# Mutating a nanobody against the PLK1 polo box domain

The target was the polo box domain of the human serine/threonine-protein kinase PLK1.

Target sequence: WVSKWVDYSDKYGLGYQLCDNSVGVLFNDSTRLILYNDGDSLQYIERDGTESYLTVSSHPNSLMKKITLLKYFRNYMSE

Starting nanobody, numbered sequentially rather than by an antibody scheme: EVQLVESGGGVVQPGRSLRLSCAASGFSIEFYEMHWVRQAPGKGLEWIGNIGILGKTDYNPSLKSLVTISRDDSTNTLYLQMNSLRAEDTAIYYCARANGIRPPGSGDFDYWGKGTLVTVSS

Folding the sequences together gives this model.
Amino acid sequence: WVSKWVDYSDKYGLGYQLCDNSVGVLFNDSTRLILYNDGDSLQYIERDGTESYLTVSSHPNSLMKKITLLKYFRNYMSE
Amino acid sequence: EVQLVESGGGVVQPGRSLRLSCAASGFSIEFYEMHWVRQAPGKGLEWIGNIGILGKTDYNPSLKSLVTISRDDSTNTLYLQMNSLRAEDTAIYYCARANGIRPPGSGDFDYWGKGTLVTVSS
Repeated sequence: WVSKWVDYSDKYGLGYQLCDNSVGVLFNDSTRLILYNDGDSLQYIERDGTESYLTVSSHPNSLMKKITLLKYFRNYMSE
Repeated sequence: EVQLVESGGGVVQPGRSLRLSCAASGFSIEFYEMHWVRQAPGKGLEWIGNIGILGKTDYNPSLKSLVTISRDDSTNTLYLQMNSLRAEDTAIYYCARANGIRPPGSGDFDYWGKGTLVTVSS
């Protein structure tokens, strides 16, 4: 279940942290990015539900902004 | 080396418009919240606004109707468009890079430019 969340929907979306310390962002374009508690494994979910599995160290260039934002949300929630 | 260099300042008549530029090097502005801040002679810093990583802007409510922030990621350049300039807009204008994402007005900036002077005089 969700242990923390932050609403930045004015600009980016909703950030959340689960009780297992995984983090996610529901972006304003209805896509979702999830970082697992290993700190590296990522799941990207497109608007139509298509799932992609990748890592922080190995990802498509098109996701660089969203991965950067997820890291910023995680840092903000860990304060 | 991170650098921010503002340009486009100068003397302008009241009622005119002016566009300032901020050339960034050492990082890609598309991955940071970028801000404009100004300091009038003998005054403190005044936040003008920002542009977020996904392109949304946020402005100081007192300046919102007079300014527009934009950026060109391909040239790594941040812009400030100012309209209907008044004598009270005379200031040194700085661009600044935010340290992460923060609520508007938090003021956590890790790099600043040296500023460009705008003088509004009749």

Every structure and outcome here came from a computer prediction, and none was measured in the laboratory.

## Design 1: G100→W and I101→F

By the model's reckoning, the CDR3 mutations G100→W and I101→F gave about as good a binder as the starting design. Where G100 had only brushed the target's Y72, W100 lay against N75, Y76 and E79. F101 kept isoleucine's aromatic partners on the target (Y8, Y12, Y72 and F73), reached L69 and made a backbone hydrogen bond to Y8.

However, the binder's E33 lost its hydrogen bond to target Y8, and its D73 lost a salt bridge to target K65, perhaps offsetting the extra packing. Neither mutation was kept.

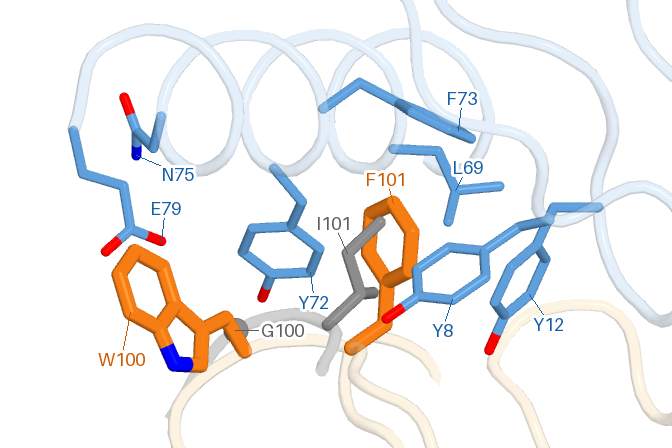
G100→W and I101→F among target Y8, Y12, Y72, F73, N75 and E79, with old side chains gray, new ones orange and target residues blue. These views use one predicted model apiece and draw its polar contacts as dashes; the text goes by what most predictions agree on, which may be fewer bonds.

## Design 2: E33→D

Introducing E33→D in CDR1 was predicted to leave binding intact, and the starting design stayed. Glutamate had hydrogen-bonded to the target's Y8 and Y12, whereas aspartate, one carbon shorter, reached only Y12. The bond to Y8 therefore seemed dispensable.

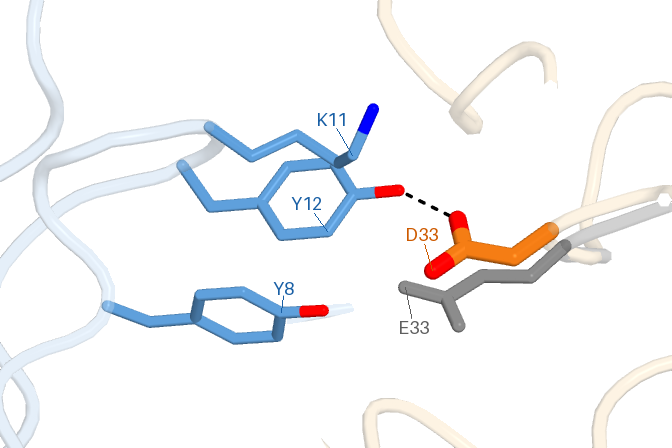
E33→D beside target Y8, K11 and Y12.

## Design 3: P104→Y

As modelled, P104→Y in CDR3 was a gain for binding. Proline had made no lasting contact, but tyrosine packed against the target's V6 and Y76 and hydrogen-bonded to the backbone of D7. A long side chain with a polar tip could thus span a target strand and helix, which probably outweighed losses such as the backbone hydrogen bond from binder R102 to target Y8. This became the best design so far.

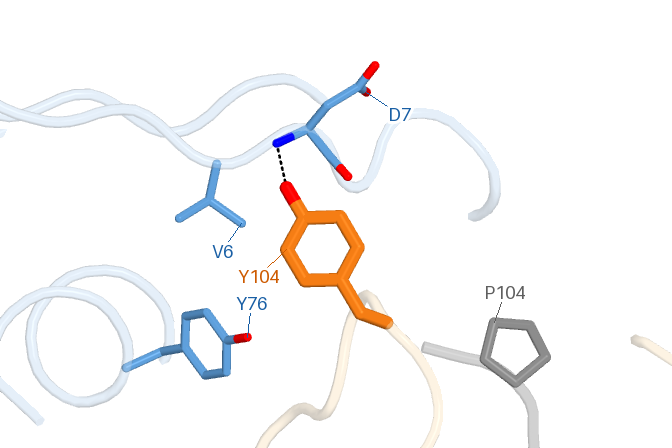
P104→Y near target V6, D7 and Y76, with the old binder laid onto the new pose.

## Design 4: I53→L

The CDR2 mutation I53→L was expected to leave the nanobody just as able to bind. Leucine held on to the target's Y12, L69 and Y72, traded packing against K65 for T68, and added a backbone hydrogen bond to K65. Either isomer seemed to suit this largely hydrophobic patch, and the mutation was not adopted here.

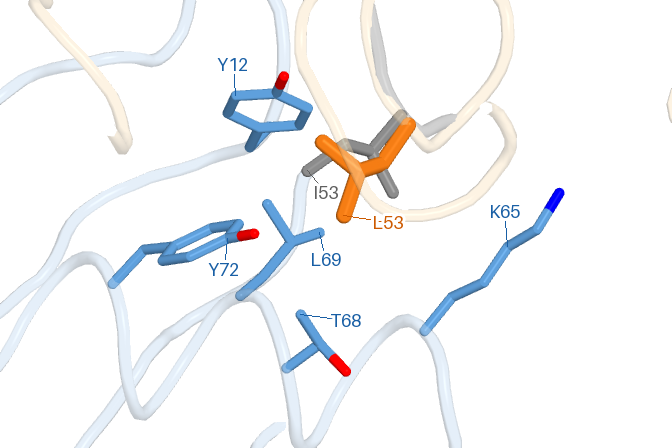
I53→L against target Y12, K65, T68, L69 and Y72.

## Design 5: E30→D and E33→Y

With E30→D and E33→Y in CDR1, predicted recognition of the target was far poorer, and the pair was dropped. E30 had formed a salt bridge with target K65, and E33 had hydrogen-bonded to target Y8 and Y12. The variant could not be placed reliably, so contacts could not show which mutation was responsible.

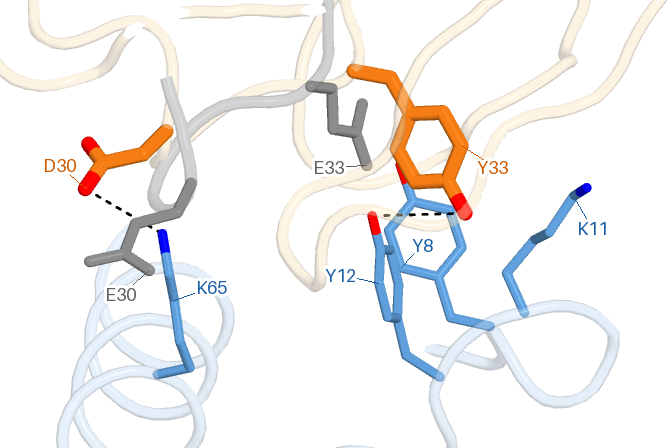
E30→D and E33→Y with target Y8, K11, Y12 and K65.

## Design 6: Y104→R

The model rated the Y104→R variant about as good a binder as the best design so far. Arginine gave up tyrosine's contacts but formed a salt bridge with D10 in a target loop, and binder R102 regained its backbone bond to target Y8. Different long side chains could apparently find different partners from here. Tyrosine stayed.

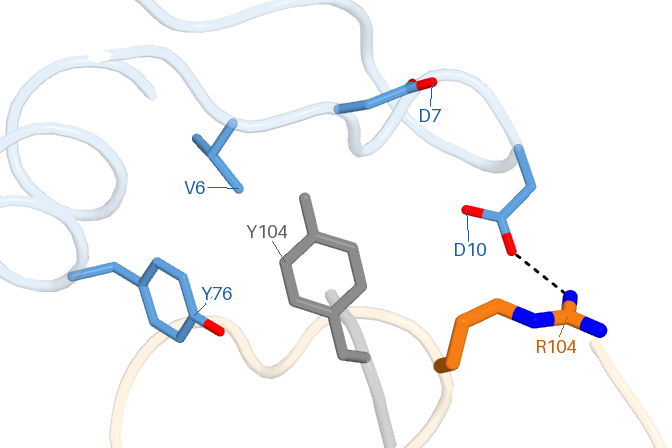
Y104→R with target V6, D7, D10 and Y76.

## Design 7: Y104→P and F109→Y

Introducing Y104→P and F109→Y in CDR3 lowered predicted binding, and the pair was set aside. Restoring proline removed the contacts with target V6, D7 and Y76, while position 109 had no stable contact with either side chain. That made the loss of Y104 the likelier cause.

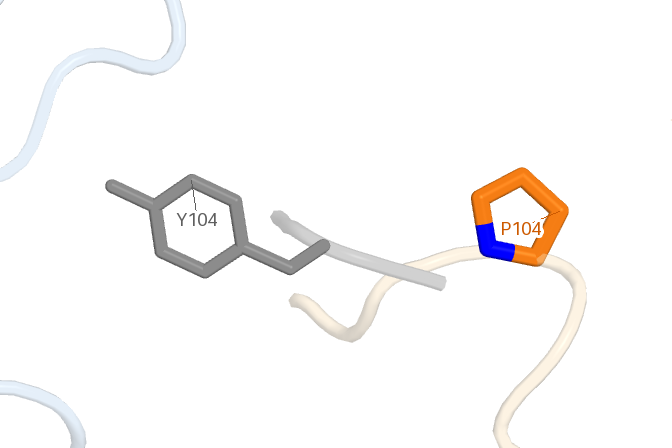
Y104→P, with the old binder laid onto the new pose.

## Design 8: I53→L and D58→S

In the model's view, combining I53→L and D58→S in CDR2 was a gain for binding, and both were carried forward. L53 repeated its contacts from design 4. D58 had scarcely reached the target's K11, whereas S58 hydrogen-bonded to it.

Since leucine alone had made little difference, the gain probably came from serine or from the combination. A neutral hydroxyl may suit this target loop because it can engage K11 without bringing negative charge near the neighbouring D10.

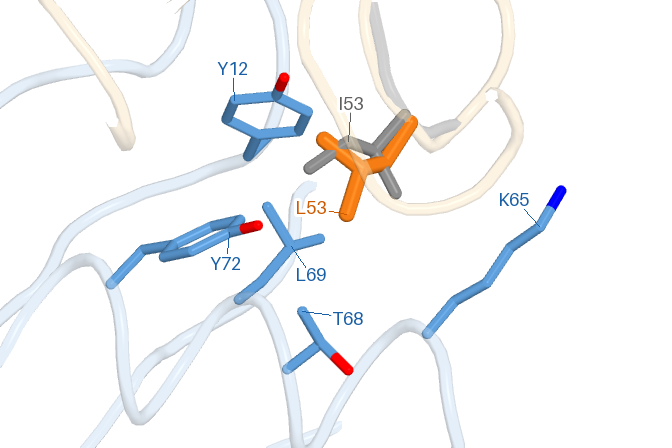
I53→L among target Y12, K65, T68, L69 and Y72.

## Design 9: F109→Y

On its own, F109→Y was predicted to leave the nanobody better able to bind, and it joined the best design so far. Neither ring at this CDR3 position touched the target consistently, so the contacts did not explain the gain. The result did support blaming Y104→P in design 7.

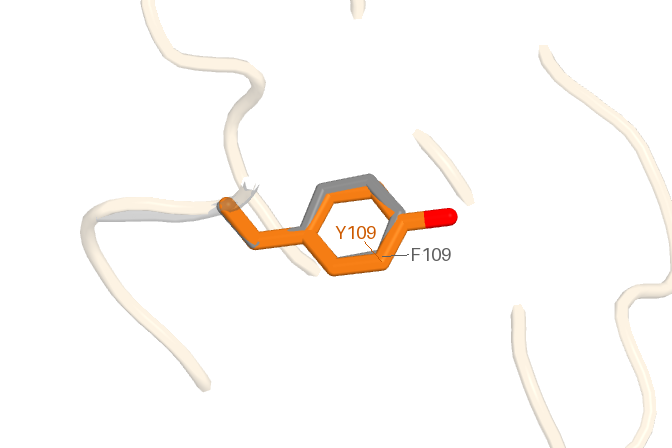
F109→Y, with no target residue close enough to draw.

## Design 10: P103→H

In the P103→H variant, computed recognition was far poorer, so proline stayed. This CDR3 proline had nestled against the target's V6, Y8 and Y76. Polar histidine may have suited that hydrophobic surface badly, but without a trustworthy pose this remained a guess.

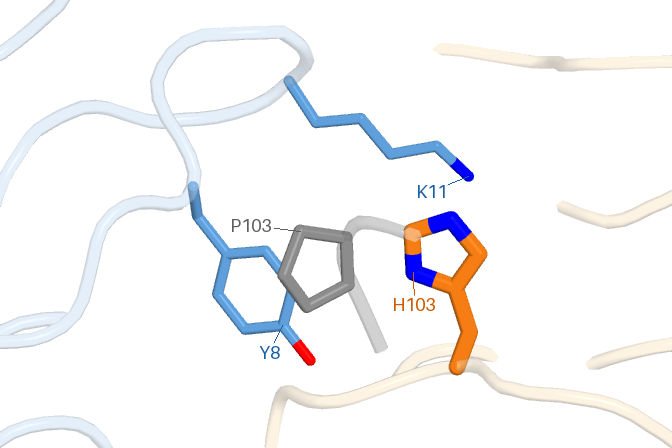
P103→H near target Y8 and K11, with the old binder laid onto the new pose.

## Design 11: L53→V and S58→D

By the model's reckoning, L53→V with S58→D made a weaker binder than the best design so far, and neither was kept. The shorter valine lost the target's T68 and Y72. Aspartate formed a salt bridge with target K11 but also sat near the like-charged D10. Thinner packing, repulsion or both could have outweighed the new bridge.

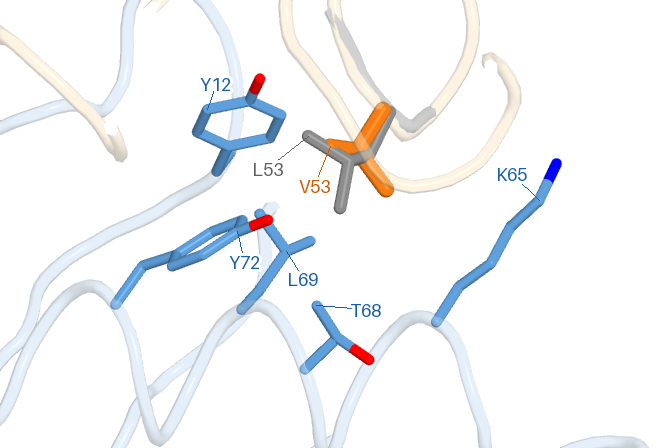
L53→V with target Y12, K65, T68, L69 and Y72.

## Design 12: L53→I and Y104→P

Introducing the reversions L53→I and Y104→P reduced modelled binding, and both were discarded. Isoleucine lost the packing against target T68 and the backbone bond to K65. Proline lost target Y76, by then Y104's only steady partner. Because the isomers at position 53 had been interchangeable in design 4, proline was the stronger suspect.

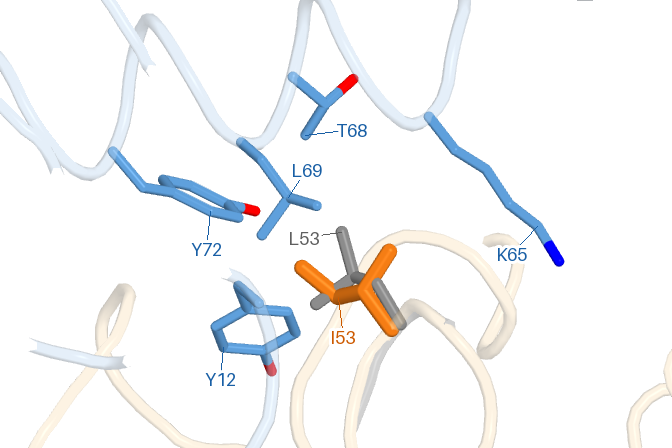
L53→I beside target Y12, K65, T68, L69 and Y72.

## Design 13: I101→W and P103→I

As computed, I101→W with P103→I was a large loss for binding, and the pair was rejected. I101 had rested against the target's Y8, Y72 and F73, and P103 against V6, Y8 and Y76. Tryptophan may have crowded this aromatic cluster, or isoleucine may have reshaped CDR3, but no dependable pose emerged to distinguish these possibilities.

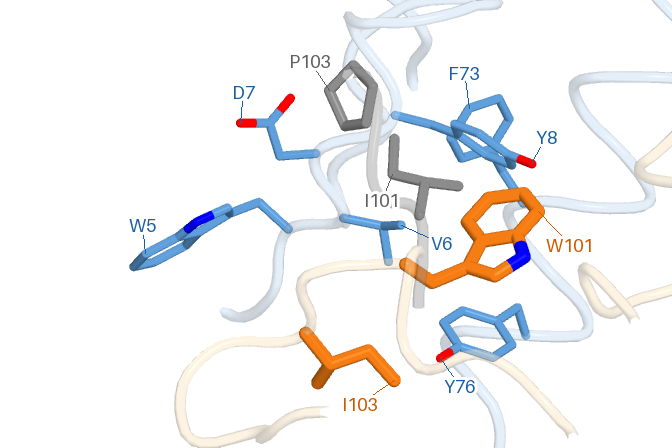
I101→W and P103→I near target V6, Y8, F73 and Y76, with the old binder laid onto the new pose.

## Design 14: K56→G and Y104→P

Together, K56→G and Y104→P were expected to leave the nanobody less able to bind, and neither was retained. In CDR2, K56 had leaned on the target's K11, which glycine hardly reached. Proline again gave up target Y76, and binder E33 lost hold of target Y8. Every design that restored P104 had fared worse, although glycine could have contributed here.

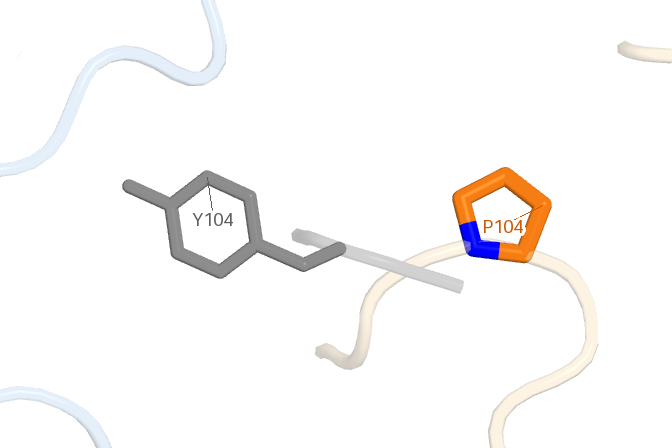
Y104→P, with the old binder superimposed on the new pose.

## Design 15: E30→L

In the E30→L variant, predicted recognition was intact, and the best design so far was unchanged. Leucine still packed against the target's K65, although that lysine lost its salt bridges to binder positions 30 and 73. Binder S58 gained a hydrogen bond to target D10. Charge pairing with K65 seemed to be optional.

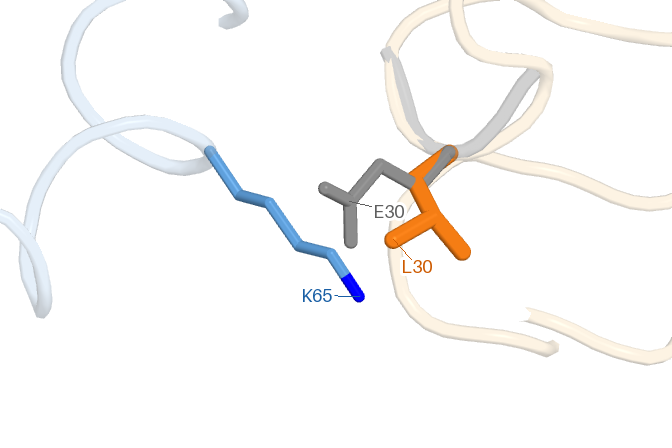
E30→L beside target K65.

## Design 16: F31→Y

The model judged the F31→Y variant as good a binder as the best design so far, so phenylalanine stayed in CDR1. Both residues lay along the target's helical M64, K65 and T68 and made a backbone hydrogen bond to Y72. The added hydroxyl found no new partner, and the salt bridge from binder D73 to target K65 vanished without evident cost.

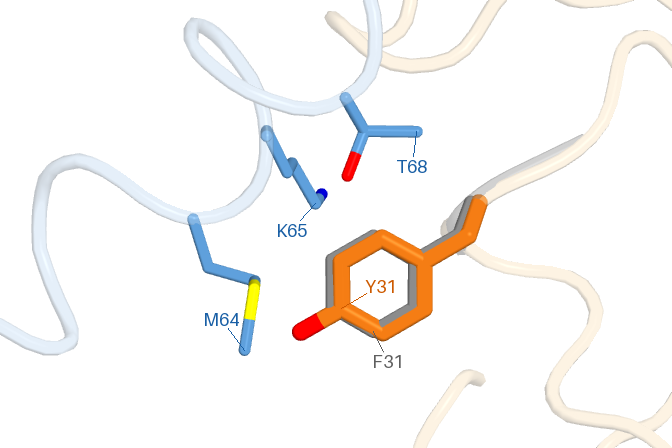
F31→Y against target M64, K65 and T68.

## Design 17: R102→F and Y104→I

Introducing R102→F and Y104→I sharply lowered predicted binding, and both were dropped. Phenylalanine exchanged arginine's salt bridge with target E79 for packing against V6, Y8, F73 and Y76, while I104 made no lasting contact. Binder E30 also lost its salt bridge to target K65, and binder E33 traded target Y8 for K11. The added packing apparently could not repay these losses, though neither mutation was tested alone.

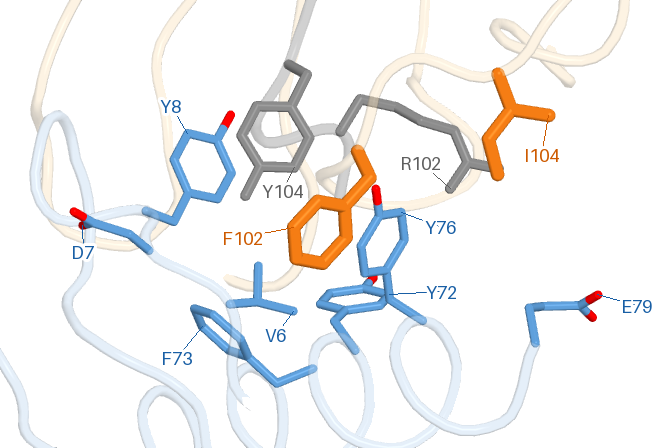
R102→F and Y104→I among target V6, Y8, F73, Y76 and E79.

## Design 18: P103→F

As the model saw it, P103→F was a non-event for binding, and it was not adopted. Phenylalanine kept proline's target partners and added Y72 and F73, but binder L53 lost its packing against target T68 and Y72, possibly cancelling the benefit. Tolerance of so large a ring suggested that histidine's problem had been polarity rather than size.

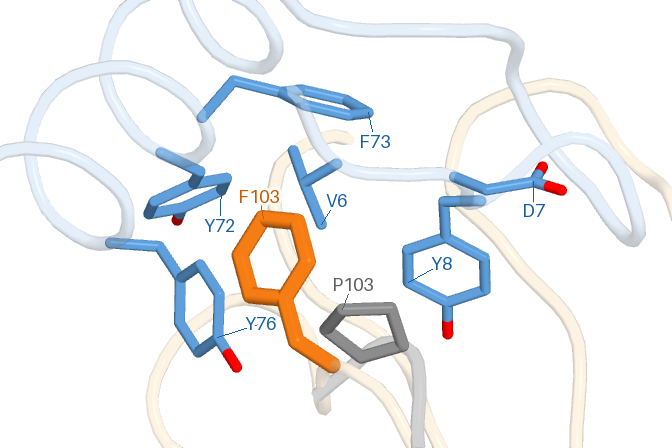
P103→F against target V6, Y8, Y72, F73 and Y76.

## Design 19: L54→V

The CDR2 mutation L54→V was predicted to leave the nanobody just as able to bind, and leucine stayed. Valine kept the target's Y12 but no longer reached K65 or L69, and the binder's salt bridges to target K65 disappeared. Those contacts seemed to contribute little.

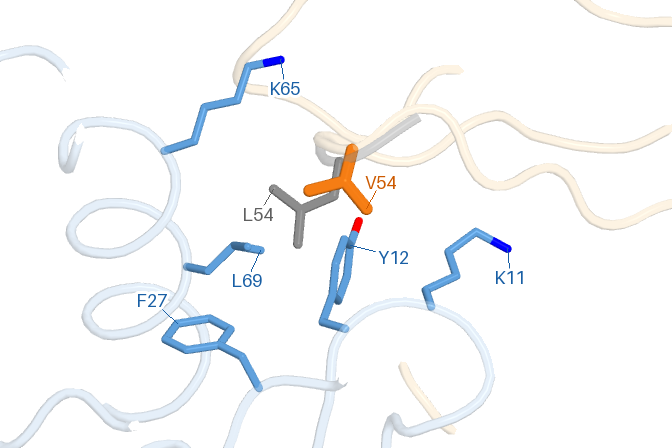
L54→V with target K11, Y12, F27, K65 and L69.

## The final design

The best design overall was design 9, carrying I53→L, D58→S, P104→Y and F109→Y. Its predicted binding was far better than the starting design's, although confidence in its modelled interface was only moderate.

Final sequence: EVQLVESGGGVVQPGRSLRLSCAASGFSIEFYEMHWVRQAPGKGLEWIGNIGLLGKTSYNPSLKSLVTISRDDSTNTLYLQMNSLRAEDTAIYYCARANGIRPYGSGDYDYWGKGTLVTVSS

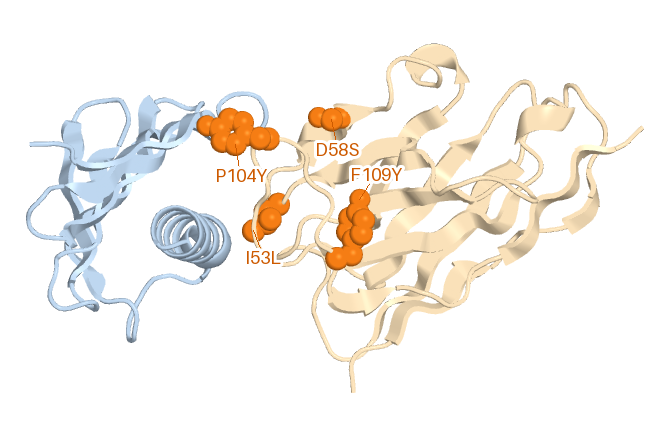
The whole final complex, with the target pale blue, the binder pale orange and side chains that differ from the start as orange spheres.

## What this target wants from a binder

In CDR3, the predictions favored hydrophobic side chains at binder positions 101 and 103, against the target's V6, Y8, Y72, F73 and Y76. Isoleucine and proline served, and phenylalanine was tolerated at either position (at 101, alongside G100→W). Binder R102 paired with target E79. Position 104 did best with a long, polar-tipped residue that reached the target, either tyrosine or arginine. Tyrosine was favored at 109 for no visible reason.

In CDR2, the favored combination was leucine at 53, against the target's Y12 and helix, and neutral serine at 58, beside target D10 and K11. Position 54 accepted leucine or valine. In CDR1, either acid at 33 could hydrogen-bond to target Y12, and phenylalanine or tyrosine at 31 could cover the helix. Salt bridges to target K65 appeared expendable.

The predictions argued against histidine at binder position 103 and proline at 104. They also disfavored L53→V with S58→D and, much more strongly, E30→D with E33→Y, I101→W with P103→I, and R102→F with Y104→I. Those warnings applied to the pairs, since their members were not tested separately.